Student: How can a binder cover greasy helical surfaces while satisfying the charged side chains scattered among them? That is the problem posed by this ATP-cone domain-containing protein from a marine sediment metagenome.

Target: MSDKKKSKVSVLHKVVRKVFKAKTIDEARNFIRECLESSKINEEDKQTMLDEITQITTLEKIHQYISNAILAYEGDRVI

Starting minibinder: MFKFFRRLFRKLKRIFRKNPRKFSRRFRRLSKMKSREDIEKEMMEIVDLIAEEMEEEGEDDEELLLIVIFLAILFIEQ

Computed backbone of the complex, before any changes:
């Protein structure tokens, strides 16, 4: 495993830890905004993600969406 | 549907296809968990698996970050 790979995974773990330590959903959103702003992701993609973050966290059937899409690949869908 | 999340979801499905039973079992377990501490720990293991699969593809580091943020958002509400 390269040193660059360990560093990338360590950064990703920090993102997960900070999101789950947030006391409110607004605190988590602010941290995610900071991560996006410090990244090299282009401005259009950053803005699109920031706009969509709010709608995702209102739980419009997100769990159903993930379950259907990911689990259907393995067992519930012969197709 | 949101074009950003559709793109990330499409990428995630490609990663999932490489080890479908392993990822399916972990996501199923994750969706049943009630403790934020347990969810956080499982998410870190999933991140390790995703990073492993993307390294084999010669991955784009920016896409990996976006995928991790996407997953964190999806499961913060549990």
């Amino acid at each position: 495993m390269s040193d660059k790979k360990k560093s990338k995974v360590s950064v990703l773990h920090k993102v997960v830890r900070k999101v789950f330590k947030a006391k409110t959903i607004d605190e988590a959103r602010n941290f995610i905004r900071e991560c996006l702003e410090s990244s090299k992701i282009n401005e259009e993609d950053k803005q699109t993600m920031l706009d969509e973050i709010t709608q995702i966290t209102t739980l419009e059937k997100i769990h159903q969406y993930i379950s259907n899409a990911i689990l259907a690949y393995e067992g519930d869908r012969v197709i | 549907m949101f074009k950003f999340f559709r793109r990330l979801f499409r990428k995630l499905k490609r990663i999932f296809r490489k080890n479908p039973r392993k990822f399916s079992r972990r996501f199923r377990r994750l969706s049943k968990m009630k403790s934020r501490e347990d969810i956080e720990k499982e998410m870190m293991e999933i991140v390790d698996l995703i990073a492993e699969e993307m390294e084999e593809e010669g991955e784009d580091d920016e896409e990996l970050l976006l995928i991790v943020i996407f997953l964190a958002i999806l499961f913060i509400e549990q």

Tutor: We can compare edits, remembering that every structure and change in binding here is computed, not measured.

Student: The first trial is F16D with R17M. Both binder residues touch target Y73, and F16 also meets I70.

Tutor: The pair is predicted to bind worse, with no reliable placement. Aspartate may be a poor partner for those nonpolar surfaces.

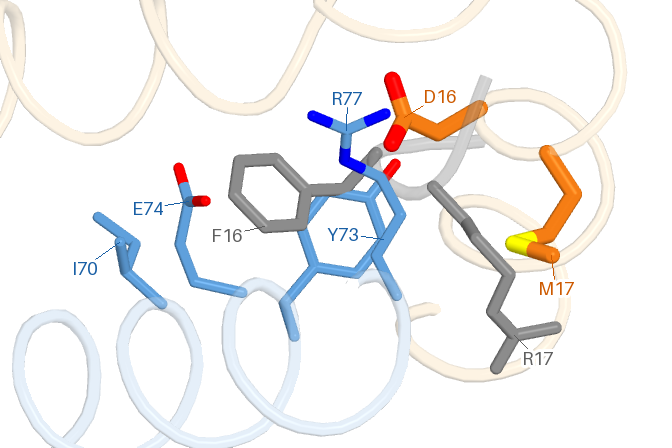
F16D and R17M near target I70 and Y73, with old side chains gray, new ones orange and target residues blue. These views use one predicted model apiece and draw its polar contacts as dashes; the text counts only contacts that most of the models share.

Student: What about F5H with L74M? F5 contacts target E52 and I56; L74 contacts I62 and I66.

Tutor: Computed binding goes down, and the pose is uncertain. Histidine's polarity or methionine's flexibility could loosen the packing.

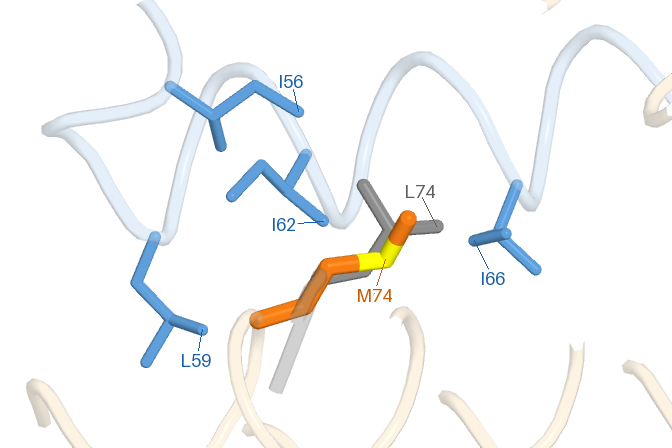
L74M near target I62 and I66.

Student: And S24N with V47K? S24 hydrogen-bonds to target E74, and V47 rests against L12.

Tutor: This underperforms in silico, so the start remains the current lead. No dependable pose emerges, but burying lysine against leucine would plausibly be costly.

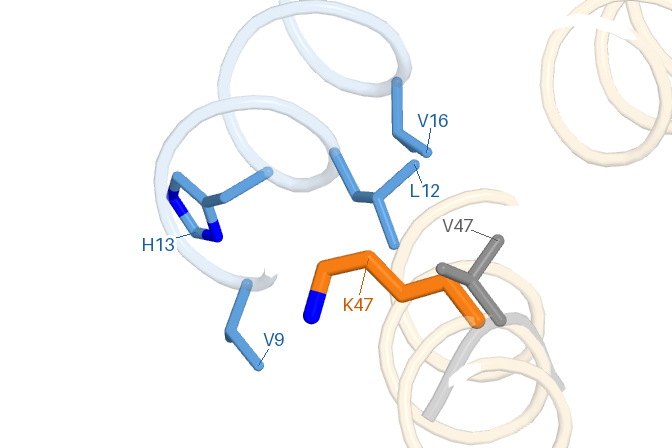
V47K near target L12 and H13.

Student: L66E with I73V? L66 touches target L36, I41 and M49; I73 touches I32.

Tutor: Predicted affinity increases greatly, and both edits enter the current lead. E66 still meets target I41 and M49, V73 meets I53, and binder F70 gains target M49 and I56. Glutamate may suit a partly exposed edge while the smaller valine lets the helix resettle, though their effects cannot be separated.

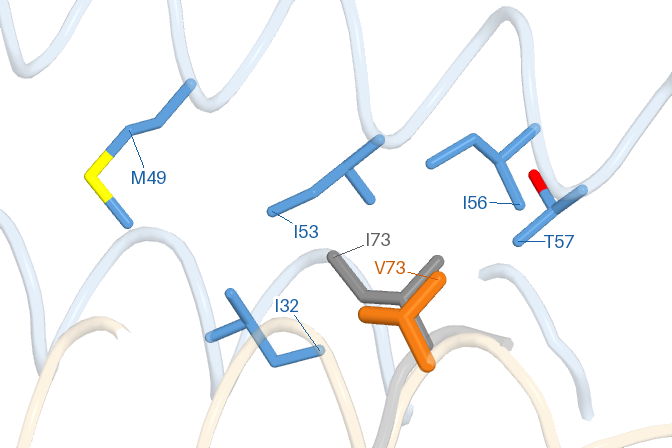
I73V near target I32 and I53.

Student: How about S24Y with L65I? S24 now touches target Y73 as well as bonding to E74, and L65 lies against L12.

Tutor: The modelled interaction gets much weaker, leaving no trustworthy pose. Tyrosine's bulk or isoleucine's branching near the backbone might fit poorly.

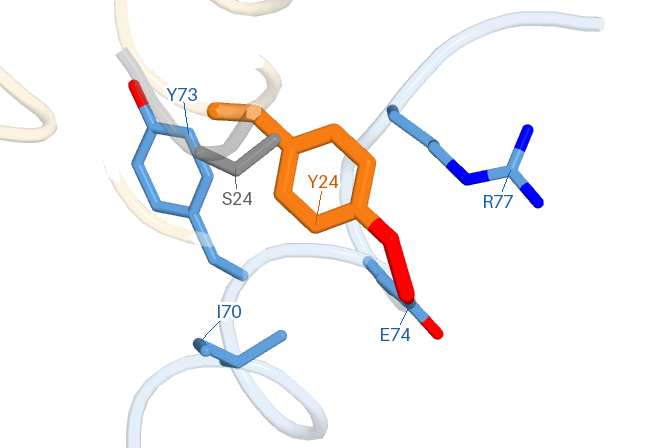
S24Y near target Y73 and E74.

Student: A72L with L74V? A72 only grazes target V19 and F20, while L74 contacts I66.

Tutor: This outperforms in silico and becomes the current lead. L72 reaches target V16, V19, F20 and I32, probably filling spare hydrophobic space. V74 sits against target S67 and I70 with a backbone hydrogen bond to H63, suggesting that a shorter side chain allows a closer approach.

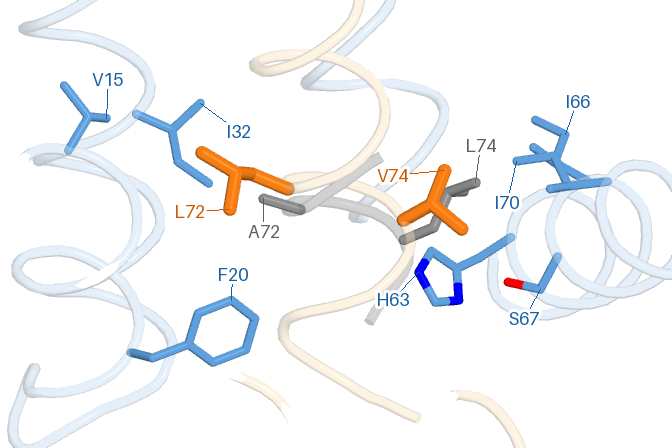
A72L and L74V near target F20, I32, H63 and S67.

Student: F16I with E56R? F16 touches target Y73, and E56 has no consistent partner.

Tutor: Predicted affinity is essentially unchanged, and neither edit is kept. I16 still touches target Y73 and R56 finds no lasting contact, so another hydrophobic residue apparently serves at 16.

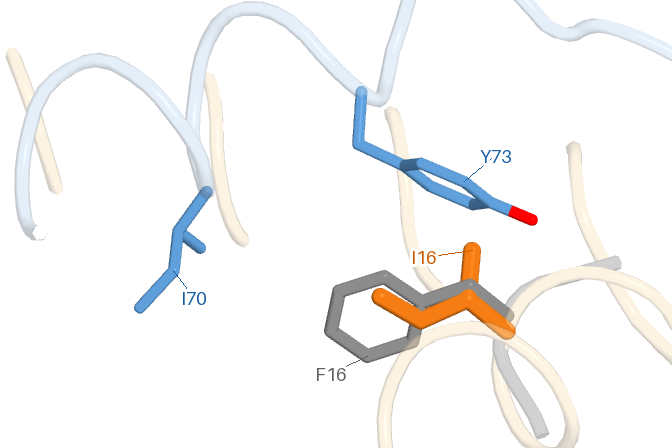
F16I near target I70 and Y73.

Student: Consider R36W with E40Y. R36 brushes the target around F20; E40 contacts target R17 and F20 and forms a salt bridge with K21.

Tutor: Computed binding drops sharply. Both rings reach target F20, but the binder shifts and the salt bridge disappears. The added bulk may displace more than it contributes.

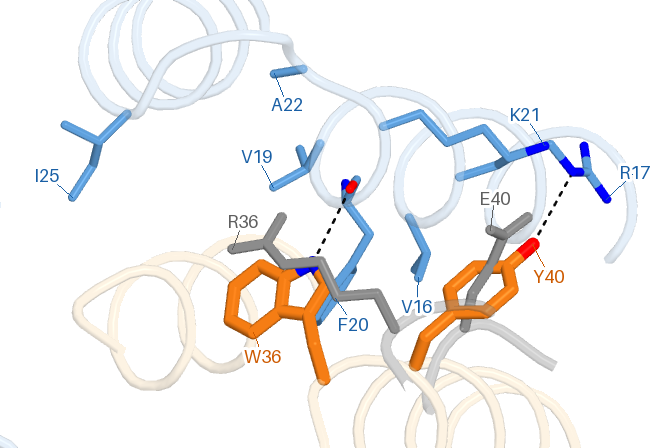
R36W and E40Y near target R17, F20 and K21.

Student: V47M with V68L? Both valines touch target L12.

Tutor: The design is predicted to bind far worse. L68 spreads across target L12, V15 and V16, but M47 nearly loses L12 and the pose moves. Larger residues may crowd this patch.

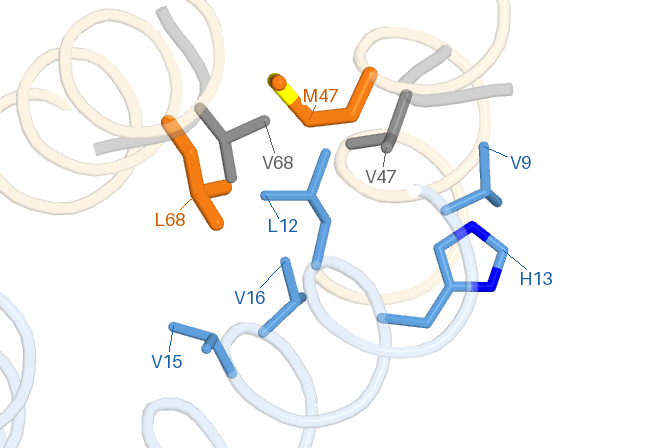
V47M and V68L near target L12, V15 and V16.

Student: F2Y with F23M? F2 contacts target E52, Q55, I56 and I62; F23 has no regular partner.

Tutor: Predicted affinity decreases. Y2 exchanges target E52 and I62 for L59, and M23 stays unengaged. Binder E66 also ends up near target D45, where like charges may repel.

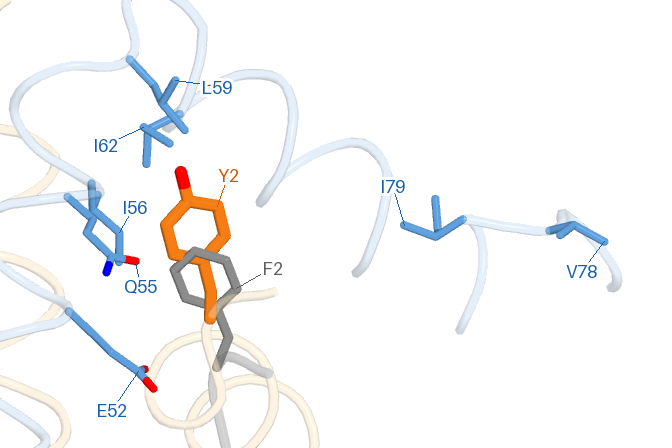
F2Y near target Q55, I56, L59 and I62.

Student: What of E56W with E62K? E56 lacks a stable contact, while E62 touches target K40 and I41.

Tutor: It underperforms badly in silico. W56 remains unengaged and K62 keeps the same neighbors. Repulsion from target K40 is a plausible cause, though the tryptophan cannot be excluded.

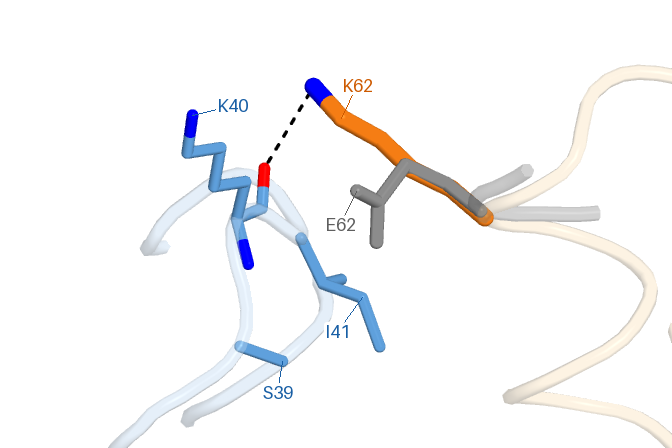
E62K near target K40 and I41.

Student: F5N with P20A? F5 touches target I56 and makes a backbone hydrogen bond to E52; P20 skims Y73.

Tutor: The modelled interaction weakens greatly. The binder shifts, and although A20 meets target Y73 and E74, N5 loses the hydrogen bond and hardly engages. The phenyl ring may be an anchor.

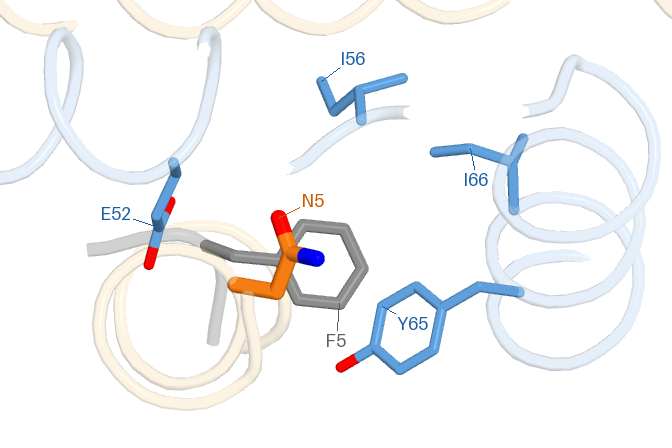
F5N near target E52, I56 and Y65.

Student: F27M with M44L? F27 touches target I70; M44 lies against target H13, V16 and R17, with a backbone hydrogen bond to H13.

Tutor: Computed binding goes up substantially, making this the current lead. Both new residues keep the same partners, so local contacts don't explain the gain. Binder F2, F4 and F5 gain target I66, I41 and I70 respectively, perhaps reflecting better overall seating.

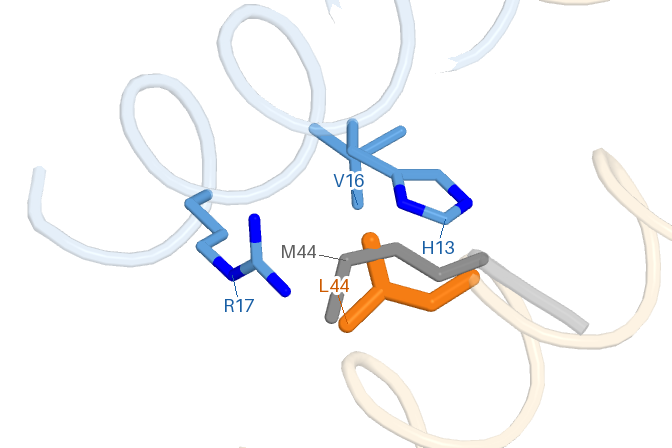
M44L near target H13, V16 and R17.

Student: F5Y with E77I? F5 now nestles among target I66, I70, G75 and V78. E77 touches target I25, forms a salt bridge with R29 and has a backbone hydrogen bond to H63.

Tutor: Predicted affinity falls steeply. In an altered pose, Y5 meets target Y65, and I77 meets T57, T58 and I62. The hydroxyl may resist burial, and isoleucine cannot replace the salt bridge.

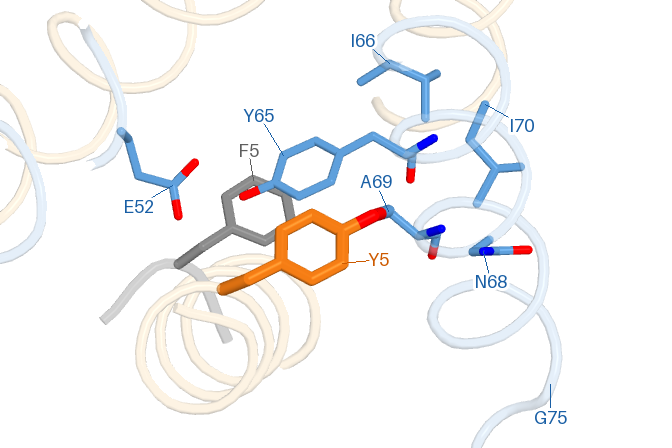
F5Y near target Y65, I66 and I70.

Student: E40F with E55A? E40 touches target F20; E55 touches target M1 and hydrogen-bonds to the backbone of S2.

Tutor: That pair is predicted to bind much worse. The new phenylalanine contacts target V16, R17 and F20, A55 meets K5, and the binder moves. Again a ring at 40 accompanies displacement, though the lost hydrogen bond may also matter.

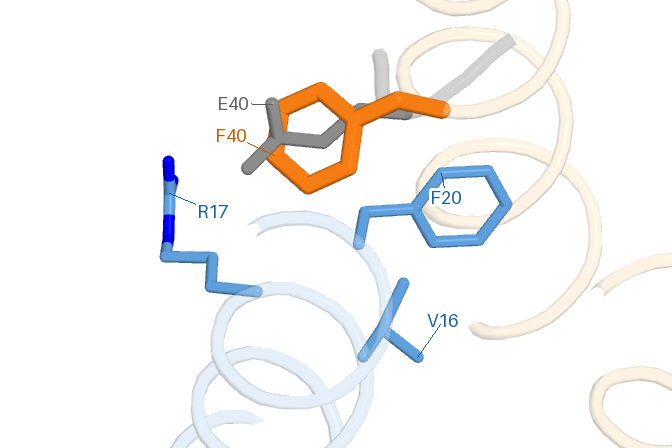
E40F near target V16, R17 and F20.

Student: K13M with E55Q? K13 forms a salt bridge with target D76 and a hydrogen bond to the Y73 backbone; E55 holds target M1 and S2.

Tutor: Computed binding goes far down. M13 touches target Y73 without either polar link, and Q55 merely grazes K5. Both charges probably help secure the target's ends.

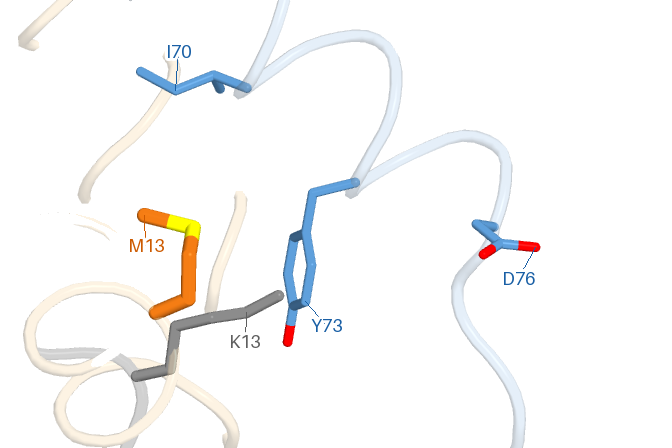
K13M near target Y73 and D76.

Student: What about the reversions E66L and V74L? E66 hydrogen-bonds to target S39 and touches I41 and M49; V74 engages target H63, S67 and I70.

Tutor: They underperform heavily in silico. L66 keeps only target I41, and L74 returns to I66. Losing both hydrogen bonds may explain why greasier residues fail to help.

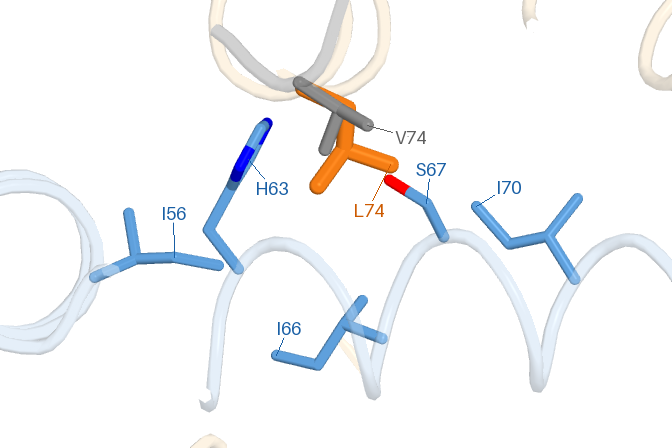
V74L near target H63, I66, S67 and I70.

Student: E55I with I76V? E55 still engages target M1 and S2, and I76 touches target V19, F20 and I25.

Tutor: The modelled interaction becomes far weaker. I55 meets target K5 instead, and V76 loses F20. Isoleucine's side chain cannot hydrogen-bond, and valine may be too short here.

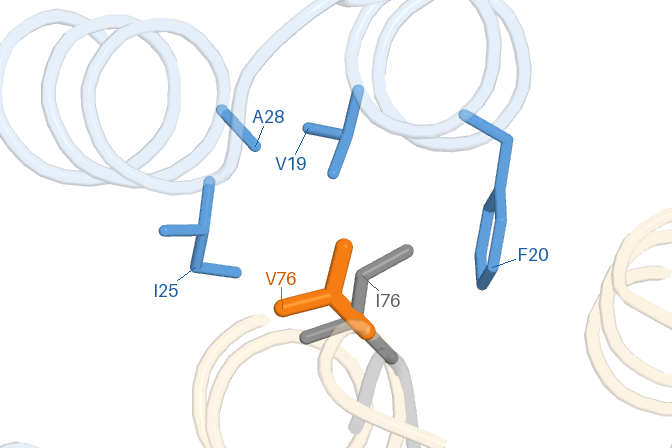
I76V near target V19, F20 and I25.

Student: Which design comes out best overall?

Tutor: The one carrying L66E, I73V, A72L, L74V, F27M and M44L. It has a confidently modelled interface and is predicted to bind far better than the start.

Final design: MFKFFRRLFRKLKRIFRKNPRKFSRRMRRLSKMKSREDIEKEMLEIVDLIAEEMEEEGEDDEELLEIVIFLLVVFIEQ

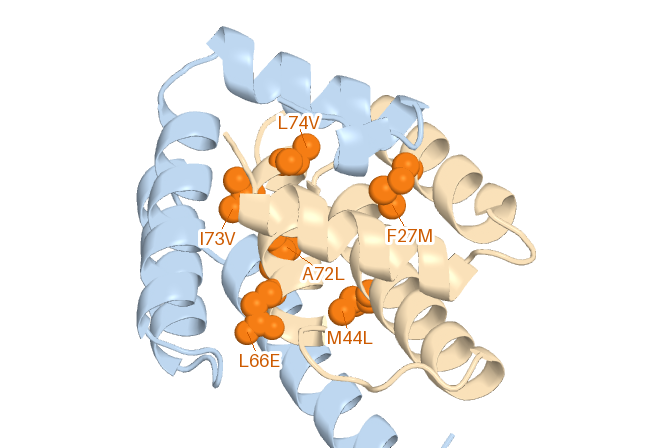
The final complex, with the target pale blue, the binder pale orange and side chains that differ from the start as orange spheres.

Student: So what does this target want from a binder?

Tutor: The edits come in pairs, so single-position lessons are inferences. The predictions favor a hydrophobic center sized to fit: binder F2 and F5 against target I66 and V78, L44 and L72 against target V16, compact valines at 47, 73 and 74, and I76 reaching target F20. Methionine suits position 27, beside target I70.

Around that center, they favor charged binder residues with specific partners: K13 with target D76, E55 with the target's S2 backbone, E66 with target S39, and E77 with target R29. They disfavor stripping those charges, adding polarity at binder 2 or 5, placing rings at 40, enlarging 24, 47, 68 or 74, and putting a positive charge at 62 beside target K40.